# Side-chain swaps in a minibinder against a SnoaL-like protein

The target, a SnoaL-like domain-containing protein from Acidihalobacter, is modelled with this sequence: MSGPVYSSPEACEAAYYAALQAADHEAMMSVWADTDDVVCMHPAPGARPQVGVLSVMEGWLAVFARALDVRVEPLCLWRETDVELAVHVGEERIVRAGELMPSGVLHYCNSYRRFSEGWRMIGHLATPQAKPSPPLTPSTSQGLH

The starting design is a 74-residue minibinder: DDDDRDEAVELIILFIRLFRRILRDGVDPRQFERIFREVLERAREYGDAAVRLVRFLYRRFLRRLDRDDDDDDD

Predicted complex (target, then binder):
């Protein structure tokens, strides 16, 4: 069965963040390469890398089970695209519903590989960068990546 | 209902983990079909979204088994 065709790493990345925003399990699973050679590292303290598409799928199921009231706005700051591999590095700005200013910023590194069915995600790393939520903010920071 | 959503997610994670075990221990298509039918029956308790996701995963896992079976002929 063919999934969506992503003709560029940028199209694949847009689909990733759209699936994330919609909490769309099928869309998210279609963005990732269906192989063991994938890795996702979520930004939670102490999180371990999820290796292999089955582990990555389990991780996204757990993430989407939470009620997210935030918008994730990616800003790609650097990218490199070769024939079969691409890497994007930038920021994920976390904006709570109804607010204008981000409540947090994550740095991200996303990797993509070209397959016969188009580009697919093979790596996602997001990490907080010197701006953890203040201790006085009640529990909302646990709903972020 | 948050409890129903959590239970549905746990069921689907179980389905993924059972498939991982089948990949590790060797493929029996009849065993996998039985697992799918049991998971699907339980998913019906949680609604159409859970059923659709279980069916989506089953089709995806069948494609994975077909690729591995072709590659593993010795």
């Amino acid at each position: 069965m063919s999934g969506p065709v992503y003709s560029s790493p940028e199209a694949c990345e847009a689909a990733y963040y759209a699936a994330l925003q919609a909490a769309d399990h099928e869309a998210m699973m279609s963005v990732w390469a269906d192989t063991d050679d994938v890795v996702c590292m979520h930004p939670a303290p102490g999180a371990r890398p999820q290796v292999g598409v089955l582990s990555v799928m389990e991780g996204w199921l757990a993430v989407f089970a939470r009620a997210l009231d935030v918008r994730v706005e990616p800003l790609c700051l650097w990218r490199e695209t070769d024939v079969e591999l691409a890497v994007h590095v930038g920021e994920e700005r976390i904006v709570r519903a109804g607010e204008l200013m981000p409540s947090g910023v994550l740095h991200y590194c996303n990797s993509y590989r070209r397959f016969s069915e188009g580009w697919r995600m093979i790596g996602h790393l997001a990490t907080p960068q010197a701006k953890p939520s203040p201790p006085l903010t009640p529990s909302t920071s646990q709903g972020l990546h | 209902d948050d409890d129903d959503r959590d239970e549905a997610v746990e069921l689907i994670i179980l389905f993924i983990r059972l498939f991982r075990r089948i990949l590790r221990d060797g493929v029996d298509p009849r065993q996998f079909e039985r697992i799918f039918r049991e998971v699907l029956e339980r998913a019906r308790e949680y609604g159409d979204a859970a059923v659709r996701l279980v069916r989506f995963l089953y089709r995806r896992f069948l494609r994975r088994l077909d690729r591995d079976d072709d590659d593993d002929d010795d």

The site is largely helical. Binder helix 1 lies along target L54, M57, E58, L61 and A65, while helix 3 covers target H25, E26 and M29 and reaches the acidic loop residues D34 and D36. All structures and outcomes here are predictions, and real binding may differ.

Each trial is compared with the current lead, initially the starting design. Swapped residues always belong to the binder.

## R60Q and R64L

The R60Q and R64L change is predicted to hurt binding severely. In the lead, R60 hydrogen-bonds to the backbone of target M29, rests against M29, D34 and M57, and forms a salt bridge with D34; R64 pairs with target D36. The variant cannot be placed reliably, plausibly because neither glutamine nor leucine offers the acidic loop a positive charge.

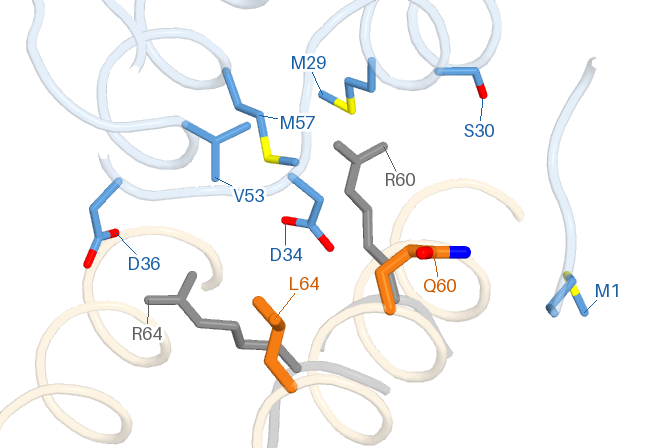
R60Q and R64L overlaid on the earlier pose near target M29, D34 and D36, with old side chains gray, new ones orange and target residues blue. These views use one predicted model apiece and draw its polar contacts as dashes; only those that persist from model to model count as bonds in the text.

## L53W and F56K

The expected effect of L53W and F56K on affinity is strongly detrimental. L53 sits against target H25, and F56 covers target E26 and M29. No dependable binding arrangement emerges. Tryptophan may be too bulky, or lysine a poor substitute for a ring against methionine.

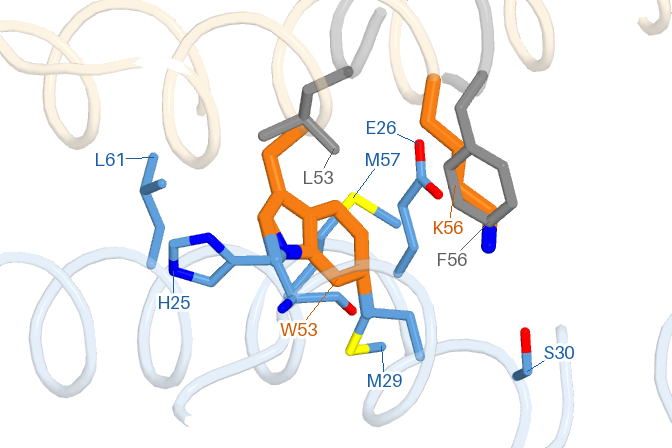
L53W and F56K beside target H25, E26 and M29.

## D4R and V9A

Edited by D4R and V9A, the binder is predicted to bind more strongly. Position 4 makes no lasting contact as either residue. V9 rests against target L61 and A65, which the smaller alanine only grazes, while binder R5 gains contact with target A67. Less bulk may let this end of helix 1 settle differently, though the charge reversal could also contribute. Both swaps enter the current lead.

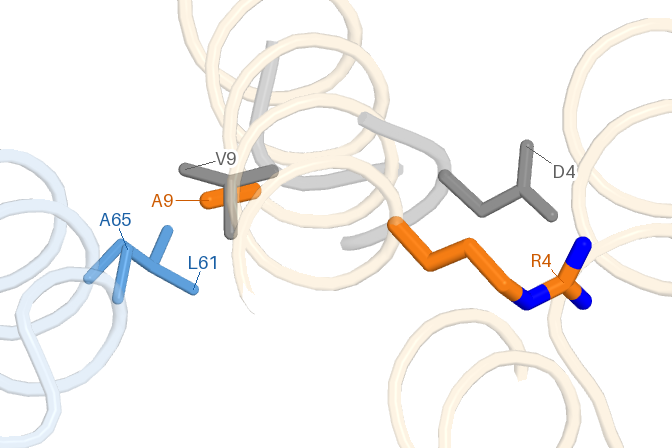
V9A and D4R, with target L61 and A65.

## R60Y and L65N

In the model, R60Y with L65N greatly impairs binding, leaving the binder's position uncertain. Tyrosine cannot reproduce the salt bridge from R60 to target D34. L65 has no persistent target contact, but asparagine is a poor helix former and might act indirectly.

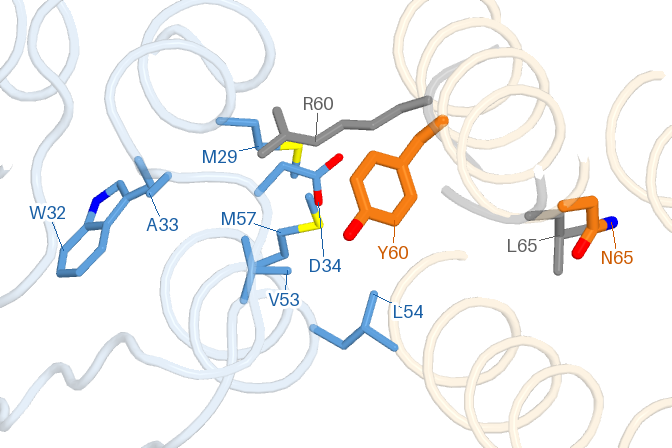
R60Y and L65N overlaid on the earlier pose near target M29, D34 and M57.

## D2R and R60Y

Applied to the current lead, D2R and R60Y heavily disfavor predicted binding. D2 lies outside the interface, whereas R60 engages target M29, D34 and M57. A second failure to dock convincingly, with a different partner swap, points toward the replacement of R60.

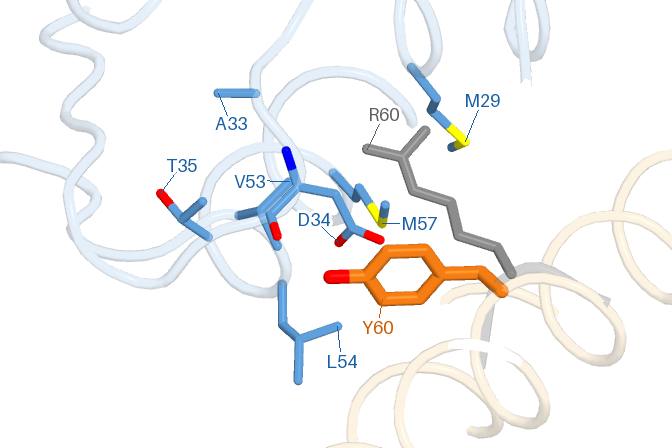
R60Y overlaid on the earlier pose, among target M29, D34 and M57.

## I16L and R20F

The I16L and R20F change is expected to hurt binding badly. I16 nestles among target L54, M57 and E58. R20 leans on target L54, hydrogen-bonds to S55 and pairs with E58. The variant has no trustworthy placement. Phenylalanine can make neither polar interaction, although leucine's different branching may also matter.

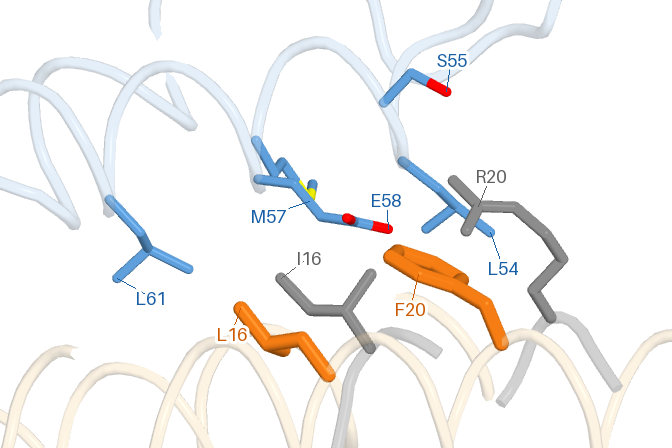
R20F and I16L overlaid on the earlier pose near target L54, S55 and E58.

## F19D and R60F

The computed effect of F19D and R60F on affinity is sharply detrimental, and the complex is left unresolved. Aspartate replaces a ring resting on target L54 with a charge, while phenylalanine removes the charge facing target D34. Either mismatch could suffice.

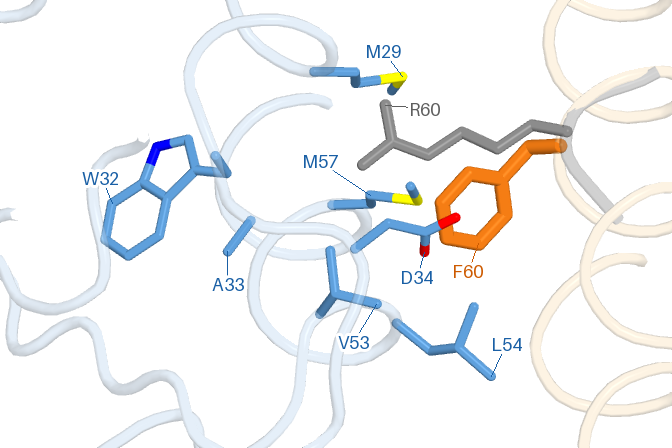
R60F overlaid on the earlier pose near target M29, D34 and M57.

## I12Q and F19M

With I12Q and F19M, the binder is predicted to bind much less strongly. I12 and F19 make hydrophobic contact with target L61 and L54, respectively. Glutamine adds polarity and methionine exchanges a rigid ring for a flexible chain, which may explain why the binder finds no definite seat.

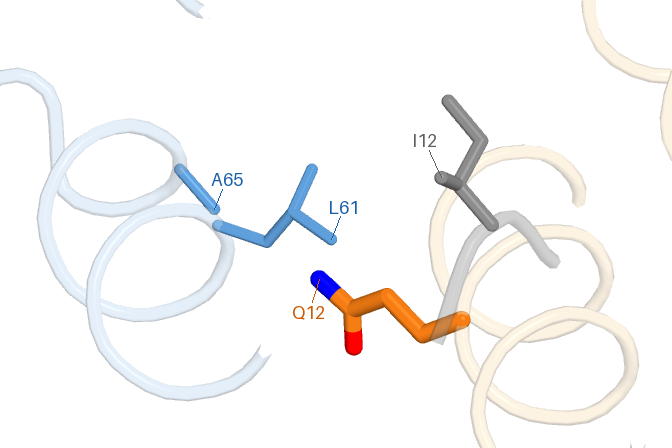
I12Q overlaid on the earlier pose beside target L61 and A65.

## R52N and R63Y

According to the prediction, R52N with R63Y impairs binding substantially, and no credible docking remains. R52 only brushes target E26, and R63 target S2. Such light contacts do not explain so large a loss.

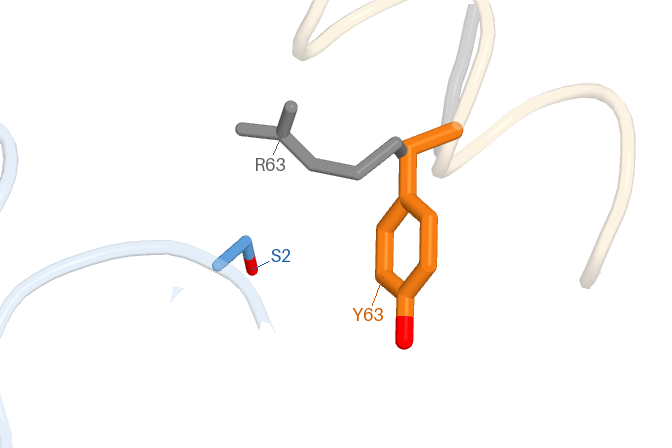
R63Y overlaid on the earlier pose beside target S2.

## R5Q and L53V

Applied to the current lead, R5Q and L53V are expected to disfavor binding strongly. In this lead, R5 hydrogen-bonds to the backbone of target A65 and touches A67, while L53 meets target H25 and M29. The variant's placement is unreliable. Glutamine may lack arginine's reach, and valine is less comfortable than leucine in a helix.

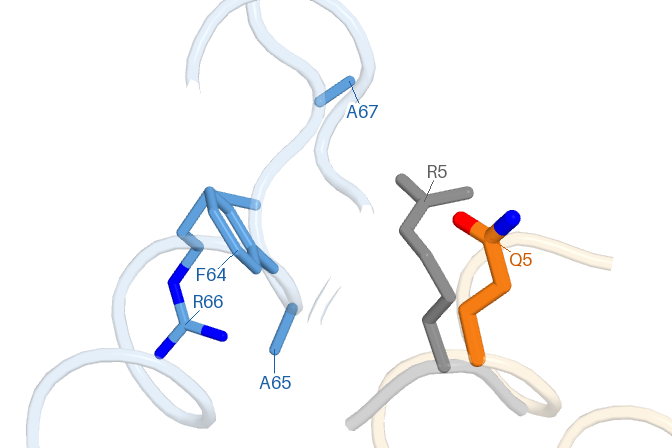
R5Q near target F64, A65 and A67.

## I12Y and R67Y

The I12Y and R67Y change is modelled as hurting binding greatly, with no clear bound arrangement. Tyrosine may crowd the spot where I12 meets target L61. The other swap removes R67, which binds target D34 through both a salt bridge and a backbone hydrogen bond.

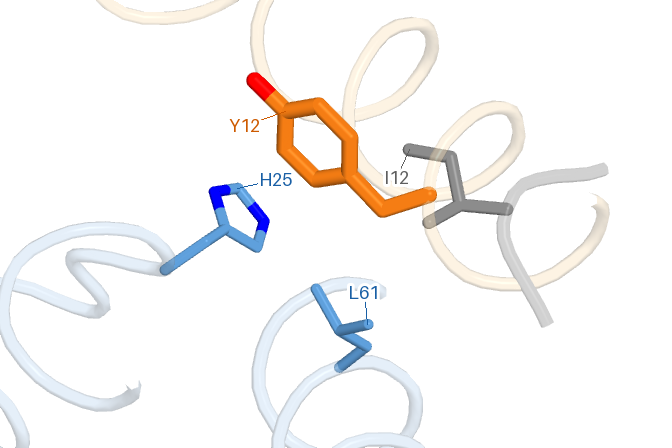
I12Y with target H25 and L61.

## L53N and R60M

The predicted effect of L53N and R60M on affinity is severely detrimental. Asparagine replaces the leucine against target H25 and M29. Methionine keeps much of the length of R60 but cannot form its salt bridge to target D34. The binder is not convincingly docked, as with the earlier replacements of R60.

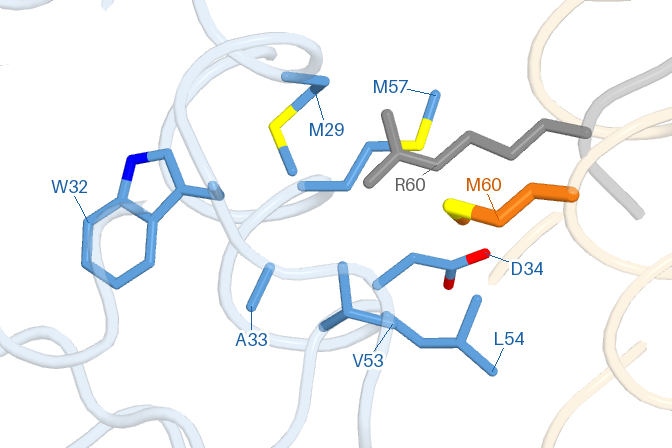
R60M among target M29, D34 and M57.

## R20H and L23P

Edited by R20H and L23P, the binder is expected to bind far less strongly, and its position becomes uncertain. Histidine is shorter than R20 and mostly uncharged, so it probably serves target S55 and E58 poorly. L23 only skims target L54, but proline could distort helix 1.

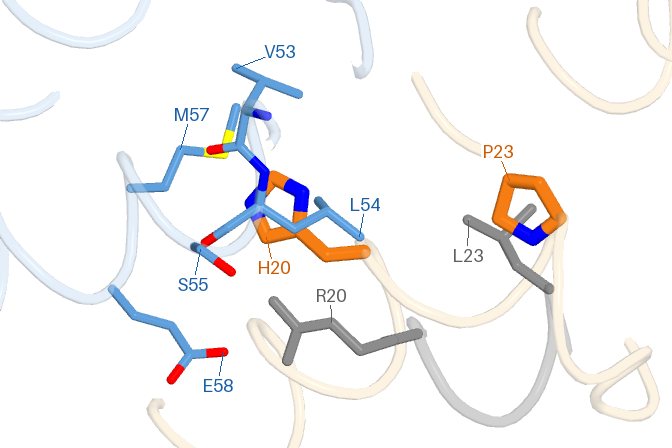
R20H and L23P overlaid on the earlier pose near target L54, S55 and E58.

## R17Q and L57F

In the model, R17Q with L57F impairs binding, though the complex remains defined. Glutamine gives up the salt bridge from R17 to target E58 and now scarcely reaches that residue. Phenylalanine contacts target M57 and L61, where leucine met M29, and binder R5 loses target A67. The ring's new contacts apparently do not repay these losses.

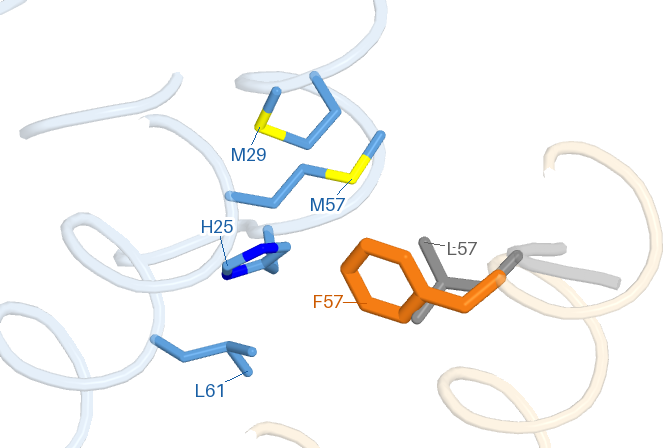
L57F among target H25, M29, M57 and L61.

## I12L and L53N

Applied to the current lead, I12L and L53N strongly favor predicted binding. L12 preserves the contact with target L61. N53 withdraws from target M29 and only lightly meets H25 and E26. Elsewhere, binder R59 gains a salt bridge to target E26, and binder L57 moves from target M29 to M57. R17 and R60 lose close packing against target E58 and M29, respectively, but keep their salt bridges.

These shifts suggest that helix 3 settles into a better fit, although neither swap can be credited alone. The presence of L53N also makes R60M the likelier cause of their earlier joint loss. I12L and L53N both enter the current lead.

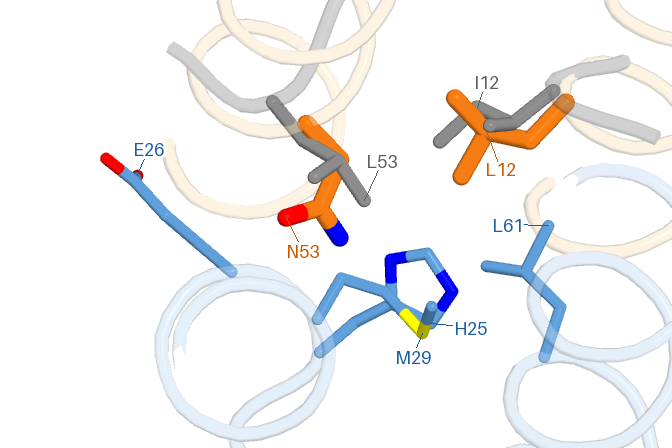
L53N and I12L with target H25, E26, M29 and L61.

## R42E and R60Y

The R42E and R60Y change is predicted to hurt binding. Position 42, on helix 2, stays out of the interface. Y60 still lies against target D34 and M57 and hydrogen-bonds to D34, but the salt bridge and the bond to the M29 backbone disappear. This lead accommodates tyrosine without losing its placement, yet a neutral hydrogen bond seems an incomplete substitute for arginine.

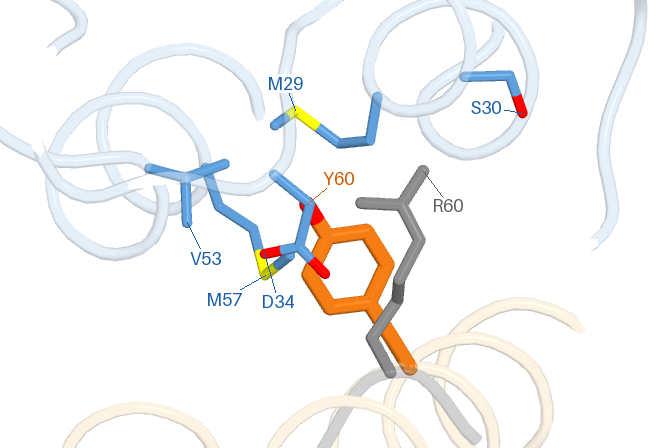
R60Y near target M29, D34 and M57.

## The final design

The best design carries D4R, V9A, I12L and L53N. It is predicted to bind far better than the start, with a confidently modelled interface.

Its sequence is: DDDRRDEAAELLILFIRLFRRILRDGVDPRQFERIFREVLERAREYGDAAVRNVRFLYRRFLRRLDRDDDDDDD

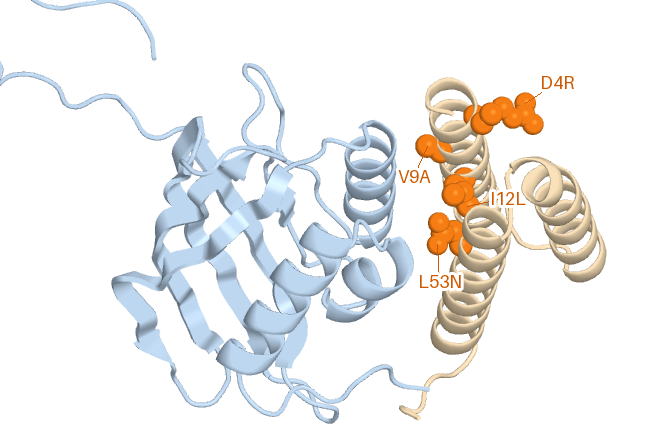
The final complex, with the target pale blue, the binder pale orange and side chains that differ from the start as orange spheres.

## What the target favors

The predictions favor a hydrophobic center flanked by positive charge. On binder helix 1, aliphatic L12, I13 and I16 and aromatic F19 cover target L54, M57, E58 and L61. On helix 3, F56, L57 and F61 meet target M29, M57 and L54, respectively. Positions 9 and 53 need not be large and hydrophobic: alanine and asparagine each appear in an improved design.

Arginines suit the rim. Binder R17 pairs with target E58, R59 with E26, R60 with D34 and R64 with D36, while R20 hydrogen-bonds to target S55 and R5 rests on A65. The evidence is strongest for R60, since every variant replacing it fares worse.

The predictions argue against neutralizing these arginines, placing polar or aromatic residues at position 12, putting charge at 19 or 56, and inserting proline into helix 1. Because every trial pairs two swaps, these remain inferences about individual positions.